The target is a bacterial thioesterase domain-containing protein, a member of a broad group of proteins best known for enzymes that cleave thioester bonds.

Target sequence: MFLKDYDVNRSQFSFFTEINTRWRDLDAFNHINHAMYLTYLETGRFDFLNDIKEIKKSLIMASISIDYHKQGYHPSKLFIGQKIVSIGNTSFKMLASIFNNEEDLPLVSSLTVLVCFDFKKQKSFPVPEIIRNKIN

The binder is a small protein of 93 residues, and this was its starting point.

Starting design: DKFSDMFAAPLFAGNVMVAVGIDSKGNVTIIIYDGDEVIELELNLKEPSEDQLKKIVEKYPNAKAKKGELEIDIKGHTLKVEIEKNSLEIELS

Computed backbone of the complex, before any changes:
Amino acid sequence: MFLKDYDVNRSQFSFFTEINTRWRDLDAFNHINHAMYLTYLETGRFDFLNDIKEIKKSLIMASISIDYHKQGYHPSKLFIGQKIVSIGNTSFKMLASIFNNEEDLPLVSSLTVLVCFDFKKQKSFPVPEIIRNKIN
Amino acid sequence: DKFSDMFAAPLFAGNVMVAVGIDSKGNVTIIIYDGDEVIELELNLKEPSEDQLKKIVEKYPNAKAKKGELEIDIKGHTLKVEIEKNSLEIELS
């Protein structure tokens, strides 16, 4: 499934990371810089996985797809919804959306493919059960 | 300013690491660590110039680029970047 095939609205998520924007997050047109959304998405992704020790050292990103639906502004409070939508042998996909305040439609949605990878052995490894148990 | 368009998380394949920064005008900065050296590429994917494409092909002879799409072969791995009006796709495989 591609990103466009998912429902990305607020009701699809039960886990959220809250971020307050900063003036420095804006581009020259007073919109949130598209690159900043990548940082926000990463923050929410690792917040979702925060209860798994040293997970950052064992994941690589194989791909990311992002849809920019509408512009974001400062000041605003953003809510980053995250969920796991599929799990393979050594990889899993995370769906994420960024919402302004209480809005039901996202500013940004994304689908990220992550691979469980042992950098010491230079090999992928099976997705741990602790990650598999987060697919709800 | 000059980092306002940085990619938040790098992509990895083997010993290759790639970071992609893209602004709203389609200007792209790609930082590649290929295991030996750091290479910086710059181009406008929406309106690529012949000089930008020439520099990329000089470093990566099998590179493929057209409006909104870039594919580079880096030490046996493939970087793909696709930009449309409202979407971005980056893959390193």

Everything below, structures and outcomes alike, was computed by a structure prediction model, and none of it has been tested in the laboratory.

In the starting model, the binder met the target mainly through two of its strands. Strand 8, near the binder's end, lay alongside the target strand that runs from I60 to Y68. Binder residues N86, L88, I90 and L92 formed backbone hydrogen bonds with target residues Y68, I66, I64 and A62, in that order. As the binder numbers rise, the target numbers fall, so the two strands ran in opposite directions. The side chains of L88 and I90 also rested on I66 and I64, while E91 sat against S63.

Strand 1 supplied most of the remaining greasy contact. Binder residues F7 and A8 leaned on L38 in a target helix, L11 covered M61 and A62, and F12 sat against I60. The interface therefore combined backbone pairing between strands with a patch of hydrophobic side chains. In each trial, replacements were made in the best design so far, called the parent.

The first trial made N86Y/S87N, at the start of strand 8 and the loop just before it. Together they gave a predicted loss, and the parent stayed as it was. In the parent, N86 held a backbone hydrogen bond with the target's Y68, and S87 lightly touched I66, D67 and Y68. With the replacements, the model no longer settled on a trustworthy placement, so no new contacts can be read. One possible reason is that tyrosine, much larger than asparagine, was hard to fit beside Y68, though S87N may have contributed.

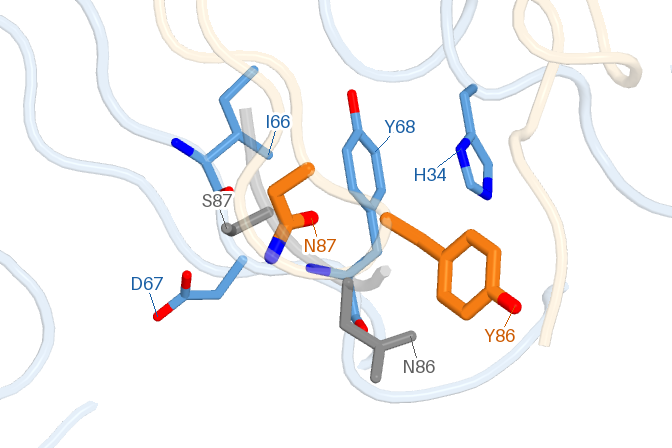
Close-up of N86Y/S87N laid onto the earlier design's pose, near target residues H34, I66, D67 and Y68, with the old side chains in gray, the new ones in orange and the target's residues in blue. In every panel, a dashed line is a polar contact in that particular model; a bond that most other predictions lack is treated as absent in the text.

The second trial made A8V/P10T, both in strand 1. The pair is expected to help, and both replacements were carried into the new parent. The contacts do not account for the gain: A8 had rested on L38, V8 had no lasting contact with the target, and position 10 only grazed M61 before and after. The benefit may lie within the binder, since valine and threonine both suit strands, whereas proline lacks the backbone NH that strand pairing uses.

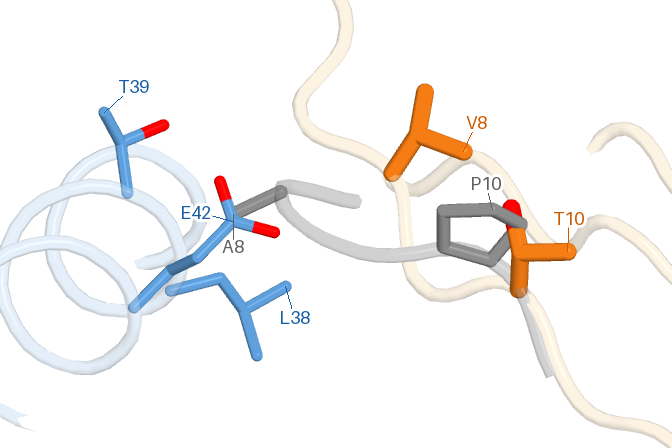
Close-up of A8V/P10T, with target residues L38, T39 and E42.

The third trial made F7Y/D23W/L92N, spread over strands 1, 2 and 8. The combination brought a large predicted loss, and the parent was kept. There, F7 lay against A35 and M36 of the target, D23 lightly touched N33, and L92 made a backbone hydrogen bond with A62. None of these could be traced in the variant, whose placement was uncertain. Two of the replacements put polar groups where the binder had been purely hydrophobic, which may have weakened the greasy part of the interface, but the trial cannot say which one mattered.

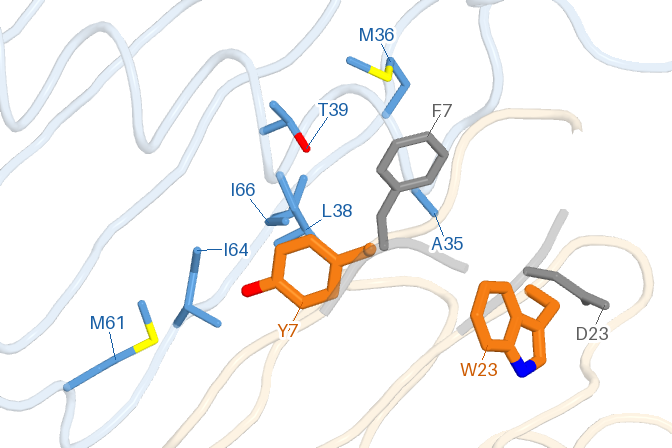
Close-up of F7Y and D23W laid onto the earlier design's pose, with target residues A35, M36, L38, T39, M61, I64 and I66.

The fourth trial made F7I/I90Y, one replacement in each of the two main strands. It too is expected to hurt badly, so the parent did not change. F7 had covered A35 and M36, while I90 had both paired with I64 through its backbone and rested its side chain there. The model offered no dependable arrangement for the variant. Isoleucine is smaller than phenylalanine and tyrosine is bulkier than isoleucine, so either change of size could have upset the fit.

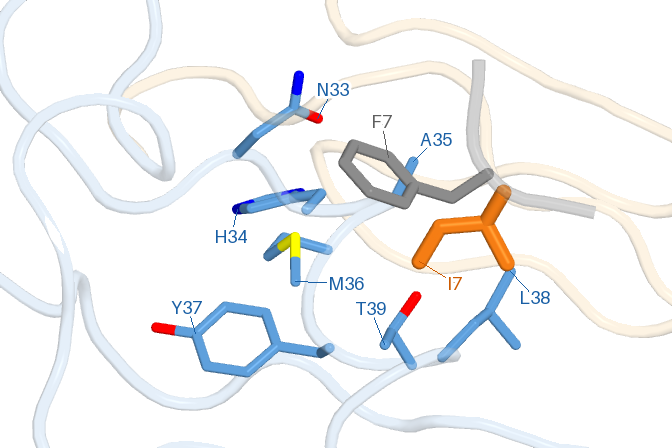
Close-up of F7I laid onto the earlier design's pose, with target residues N33, H34, A35, M36, Y37, L38 and T39.

The fifth trial made T10N/I90W, again touching strands 1 and 8. The result was another large predicted loss, and the parent stood. T10 had made only slight contact with M61, whereas I90 was a central contact with I64. The binding arrangement became unreliable once both were replaced. Tryptophan is much larger than isoleucine and may have been too big for the space beside I64, although T10N was not tested separately.

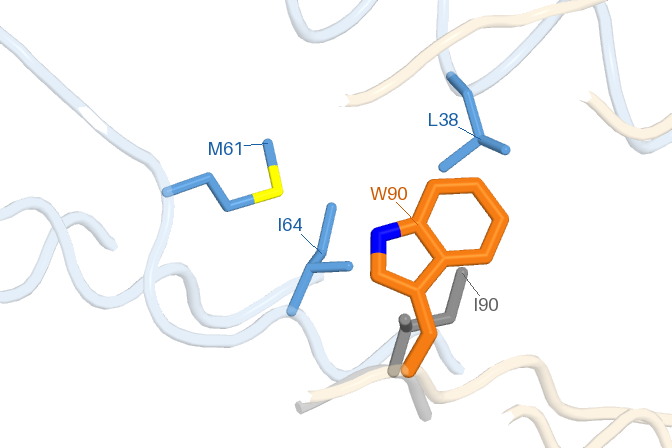
Close-up of I90W, with target residues L38, M61 and I64.

The sixth trial made L88Y/L92N, both in strand 8. The outcome was far worse by prediction, and neither replacement was kept. L88 had rested on L38 and I66 and shared a backbone hydrogen bond with I66; L92 had paired with A62 in the same way. Neither contact could be placed with confidence afterward. Both replacements added polarity to a hydrophobic stretch, which is a plausible cause, but their effects cannot be separated here.

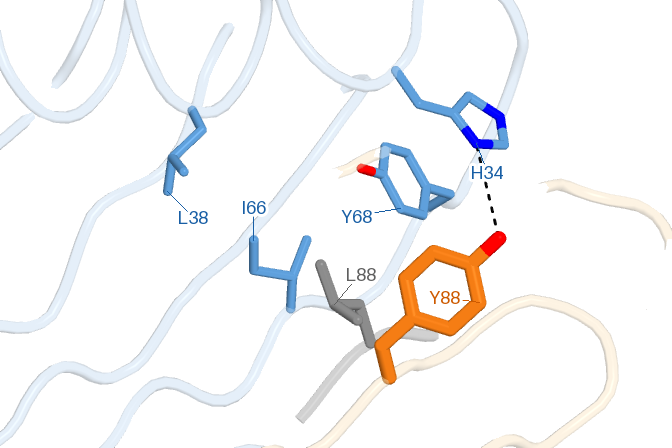
Close-up of L88Y, with target residues H34, L38, I66 and Y68.

The seventh trial made T10V/L11Q, neighbors in strand 1. This pair also gave a large predicted loss, leaving the parent unchanged. T10 had only grazed M61, but L11 had covered both M61 and A62. No reliable pose emerged for the variant. Glutamine's polar side chain is a poor match for the hydrophobic M61 and A62, so L11Q is the likelier source of trouble, though T10V came with it.

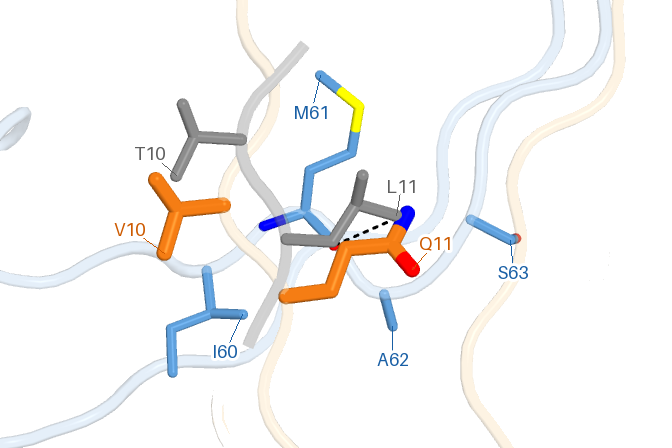
Close-up of T10V/L11Q, with target residues I60, M61, A62 and S63.

The eighth trial made F12Y/E89R, one in strand 1 and one in strand 8. A predicted gain followed, and both replacements joined the parent. F12 had rested on I60 and F119; Y12 kept those contacts, and its backbone now formed a hydrogen bond with M61. E89 had only slight contact with I64 and S65. R89 lay against S65, and its side chain reached the backbone of I66 and formed a salt bridge with D67. Swapping a negative side chain for a positive one near the negative D67 probably helped, but the trial does not separate this from F12Y.

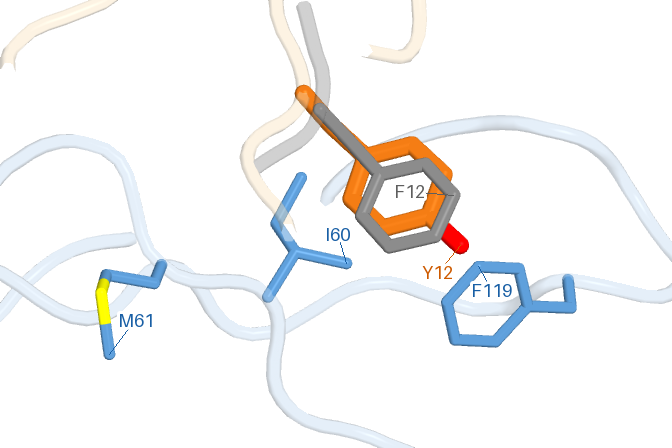
Close-up of F12Y, with target residues I60, M61 and F119.

The ninth trial made I22V/L88T, in strands 2 and 8. The prediction was essentially unchanged, so the parent remained. I22 had lightly touched A35, and V22 touched H34 just as lightly. T88 kept the backbone hydrogen bond with I66 but gave up the leucine's side-chain contacts with L38 and I66. Elsewhere, D5 gained a hydrogen bond to N33 and F7 gained contact with I66, while F7 lost A35 and L11 lost M61. These exchanges may have balanced out, with the retained backbone bond limiting the cost of a smaller side chain.

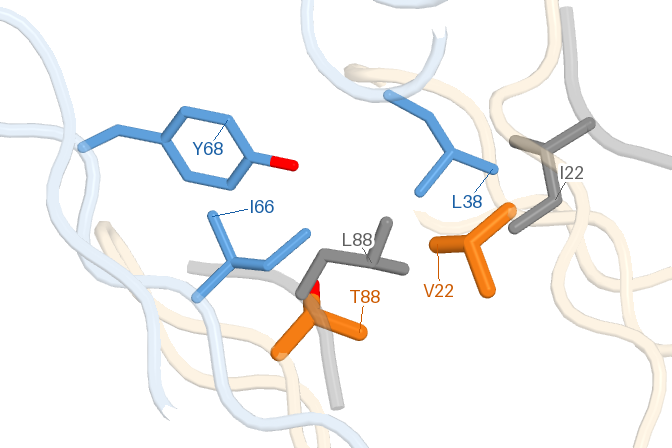
Close-up of I22V/L88T, with target residues L38, I66 and Y68.

The tenth trial made S24G/E91K, in a loop and in strand 8. No real difference was predicted, and the parent was retained. S24 had grazed N33, and G24 grazed N33 and A35. Position 91 rested on S63 both before and after, despite its reversal of charge. Because S63 is uncharged, it probably had little preference between glutamate and lysine.

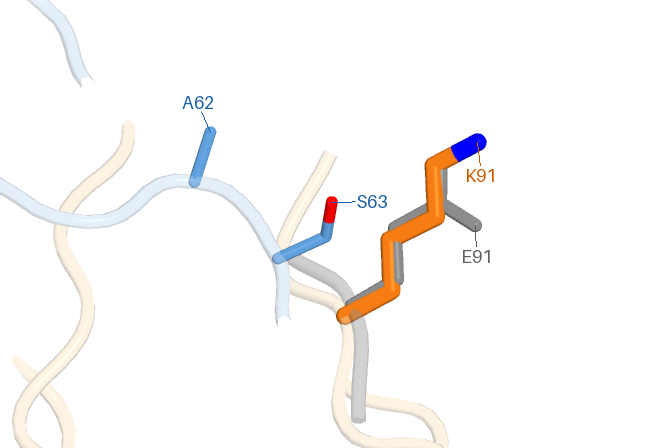
Close-up of E91K, with target residues A62 and S63.

The eleventh trial made L11I/N86Y/E91P, in strand 1, the loop before strand 8 and strand 8 itself. Together they are expected to hurt severely, and the parent was kept. L11 had covered M61 and A62, N86 had held its backbone bond with Y68, and E91 had rested on S63. With all three replaced, the model could not place the binder dependably. Proline is a poor fit within a paired strand and tyrosine is bulky, so either could be to blame; the trial does not decide between them.

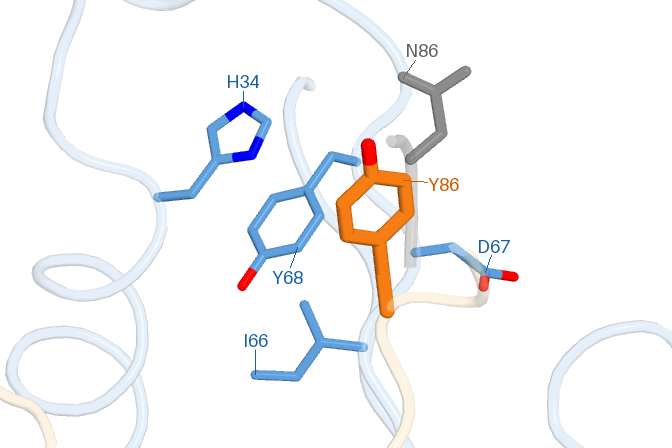
Close-up of N86Y laid onto the earlier design's pose, with target residues H34, I66, D67 and Y68.

The twelfth trial made L11I/N86A/L88F, at three contact positions. The predicted outcome was about level with the parent, which therefore stayed. I11 still rested on M61 but no longer on A62. A86 lay against Y68 without the earlier backbone bond, and F88 kept its bond and side-chain contact with I66 while losing L38. The binder also shifted. D5 now bonded to N33, E82 met F2, and the side chain of E84 reached the backbone of M1, while Y12 lost F119 and R89 lost both its hydrogen bond and its salt bridge. The new contacts may have offset the lost ones. Since L11I was tolerated here, it is unlikely to explain the previous failure by itself.

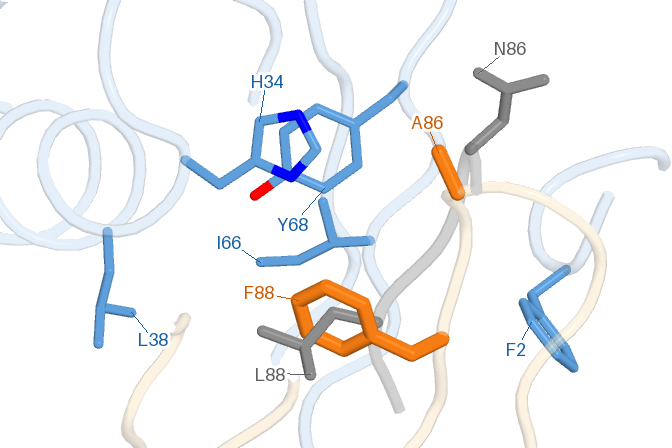
Close-up of N86A/L88F, with target residues F2, H34, L38, I66 and Y68.

The thirteenth trial made D5G/M17K/L88T, in the first loop, strand 2 and strand 8. This gave a large predicted gain, and all three replacements entered the new parent. D5 had no lasting contact with the target, while G5 lightly touched N33, H34 and A35. Position 17 had none before or after. T88 again kept its backbone bond with I66 without the leucine's side-chain contacts. The binder shifted, F7 moved from A35 onto I64 and I66, and E84 bonded to the backbone of M1, although R89 lost its bond to I66 and its salt bridge with D67. L88T had made no difference alongside I22V, so D5G, M17K or the combination probably mattered. Glycine's small size may have let the loop come closer, but this was not isolated.

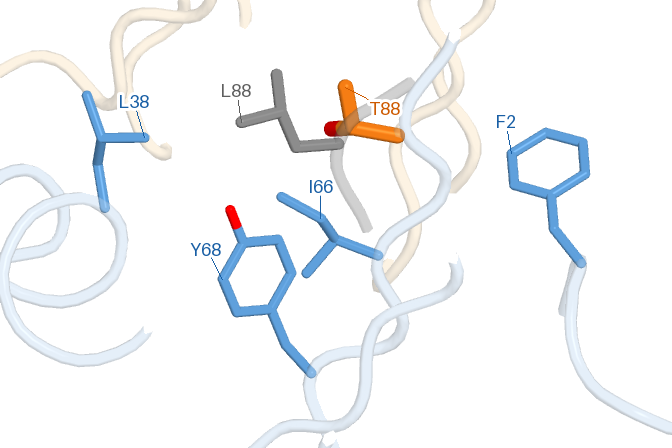
Close-up of L88T, with target residues F2, L38, I66 and Y68.

The fourteenth trial made G5L/M6F, both in the first loop. A predicted loss resulted, and the parent was left alone. L5 still lightly touched N33 and A35. M6 had only grazed A35, whereas F6 rested on H34 and Y68 and formed a backbone hydrogen bond with A35. I90 also gained a backbone bond to S63. Yet L11 lost M61 and Y12 lost F119. The larger side chains may have disturbed strand 1's hydrophobic contacts, which would explain why added contact in the loop brought no benefit.

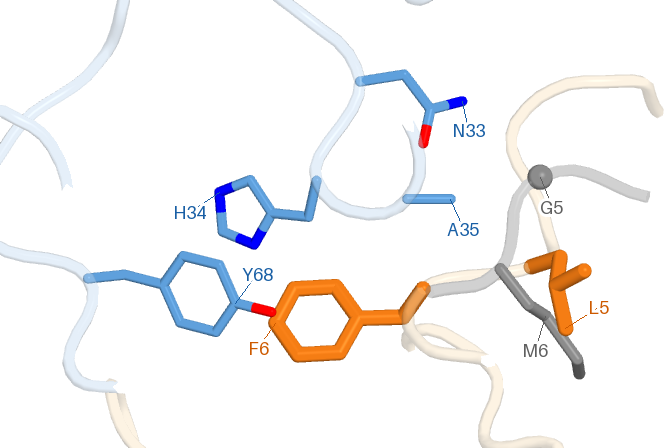
Close-up of G5L/M6F, with target residues N33, H34, A35 and Y68.

The fifteenth trial made A9P/N62D, in strand 1 and in a loop away from the target. It is expected to hurt badly, and the parent was unchanged. A9 had lightly touched M61 and I64, and P9 rested more firmly on I64. Position 62 had no lasting contact in either version. Meanwhile, E84 lost M1 and F2, and S87 lost F2. Proline tends to disrupt strands, so A9P is the likelier cause, although the contacts do not show how it would affect those distant residues.

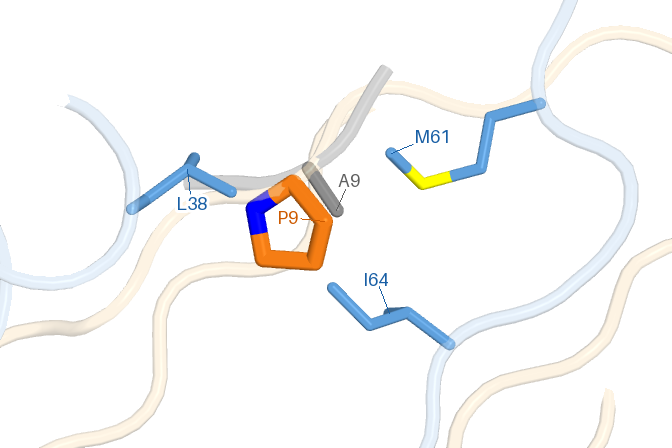
Close-up of A9P, with target residues L38, M61 and I64.

The sixteenth trial made S24P/K25N/I39A, two in a loop and one in strand 4. The prediction hardly moved, and the parent was kept. S24 had lightly touched H34, and P24 rested on it more fully. Neither K25 nor I39 had lasting contact with the target, before or after replacement. One modest contact at the edge of the interface was apparently too little to matter.

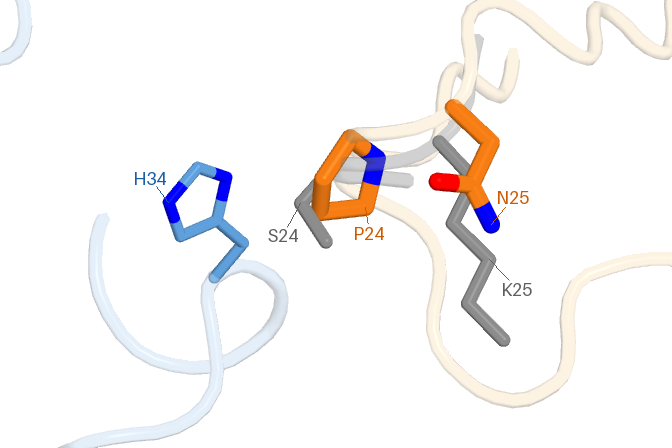
Close-up of S24P/K25N, with target residue H34.

The best design overall was thus the parent established in the thirteenth trial. It carries A8V/P10T, F12Y/E89R and D5G/M17K/L88T, and is predicted to be far better than the starting design.

Final design: DKFSGMFVATLYAGNVKVAVGIDSKGNVTIIIYDGDEVIELELNLKEPSEDQLKKIVEKYPNAKAKKGELEIDIKGHTLKVEIEKNSTRIELS

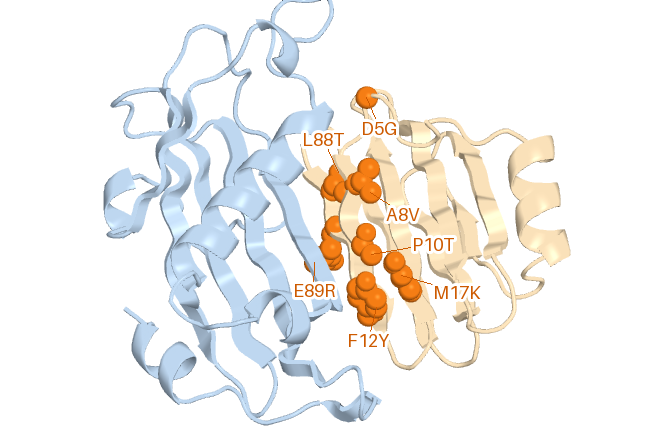
The whole final complex, with the target in pale blue, the binder in pale orange and the side chains that differ from the start shown as orange spheres.

In its confidently modelled interface, N86, T88, I90 and L92 keep the backbone pairing with Y68, I66, I64 and A62. F7 rests on Y37, L38, I64 and I66, L11 covers M61 and A62, and Y12 meets I60 and F119 while its backbone pairs with M61. Around F2 and M1, the contacts come from E82, E84, S87 and R89, with E84 bonding to the backbone of M1 and S87 to D67.

The predictions favor a binder that lays a strand along the target's I60 to Y68 and covers the nearby hydrophobic surface. At position 90, isoleucine is the choice to keep: tyrosine and tryptophan both appeared in badly failing trials, though each had a partner. Leucine at 92 deserves similar caution, because asparagine there twice accompanied a large loss. Position 88 is more forgiving, accepting leucine, phenylalanine or threonine while the backbone bond remained; tyrosine failed only in company with L92N.

On strand 1, position 7 appears to want phenylalanine, since neither tyrosine nor isoleucine succeeded in its combination. Position 11 wants a hydrophobic side chain: isoleucine was tolerated once, while glutamine came with a large loss. An aromatic residue suits position 12, where both phenylalanine and tyrosine covered I60 and F119. Threonine at 10 was part of a gain, whereas asparagine and valine were part of losses, so its role remains unsettled.

Near the edges, small residues look safer at 5 and 86. Glycine at 5 arrived with the largest gain and leucine with a loss, while at 86 alanine was tolerated and tyrosine failed twice, always with other replacements. Arginine at 89 can reach D67, but the best design did without that salt bridge, so it seems optional. Charge at 91 mattered little. Proline is best avoided within the contacting strands, with the caveat that its failures at 9 and 91 were never isolated; in the loop at 24 it did no predicted harm.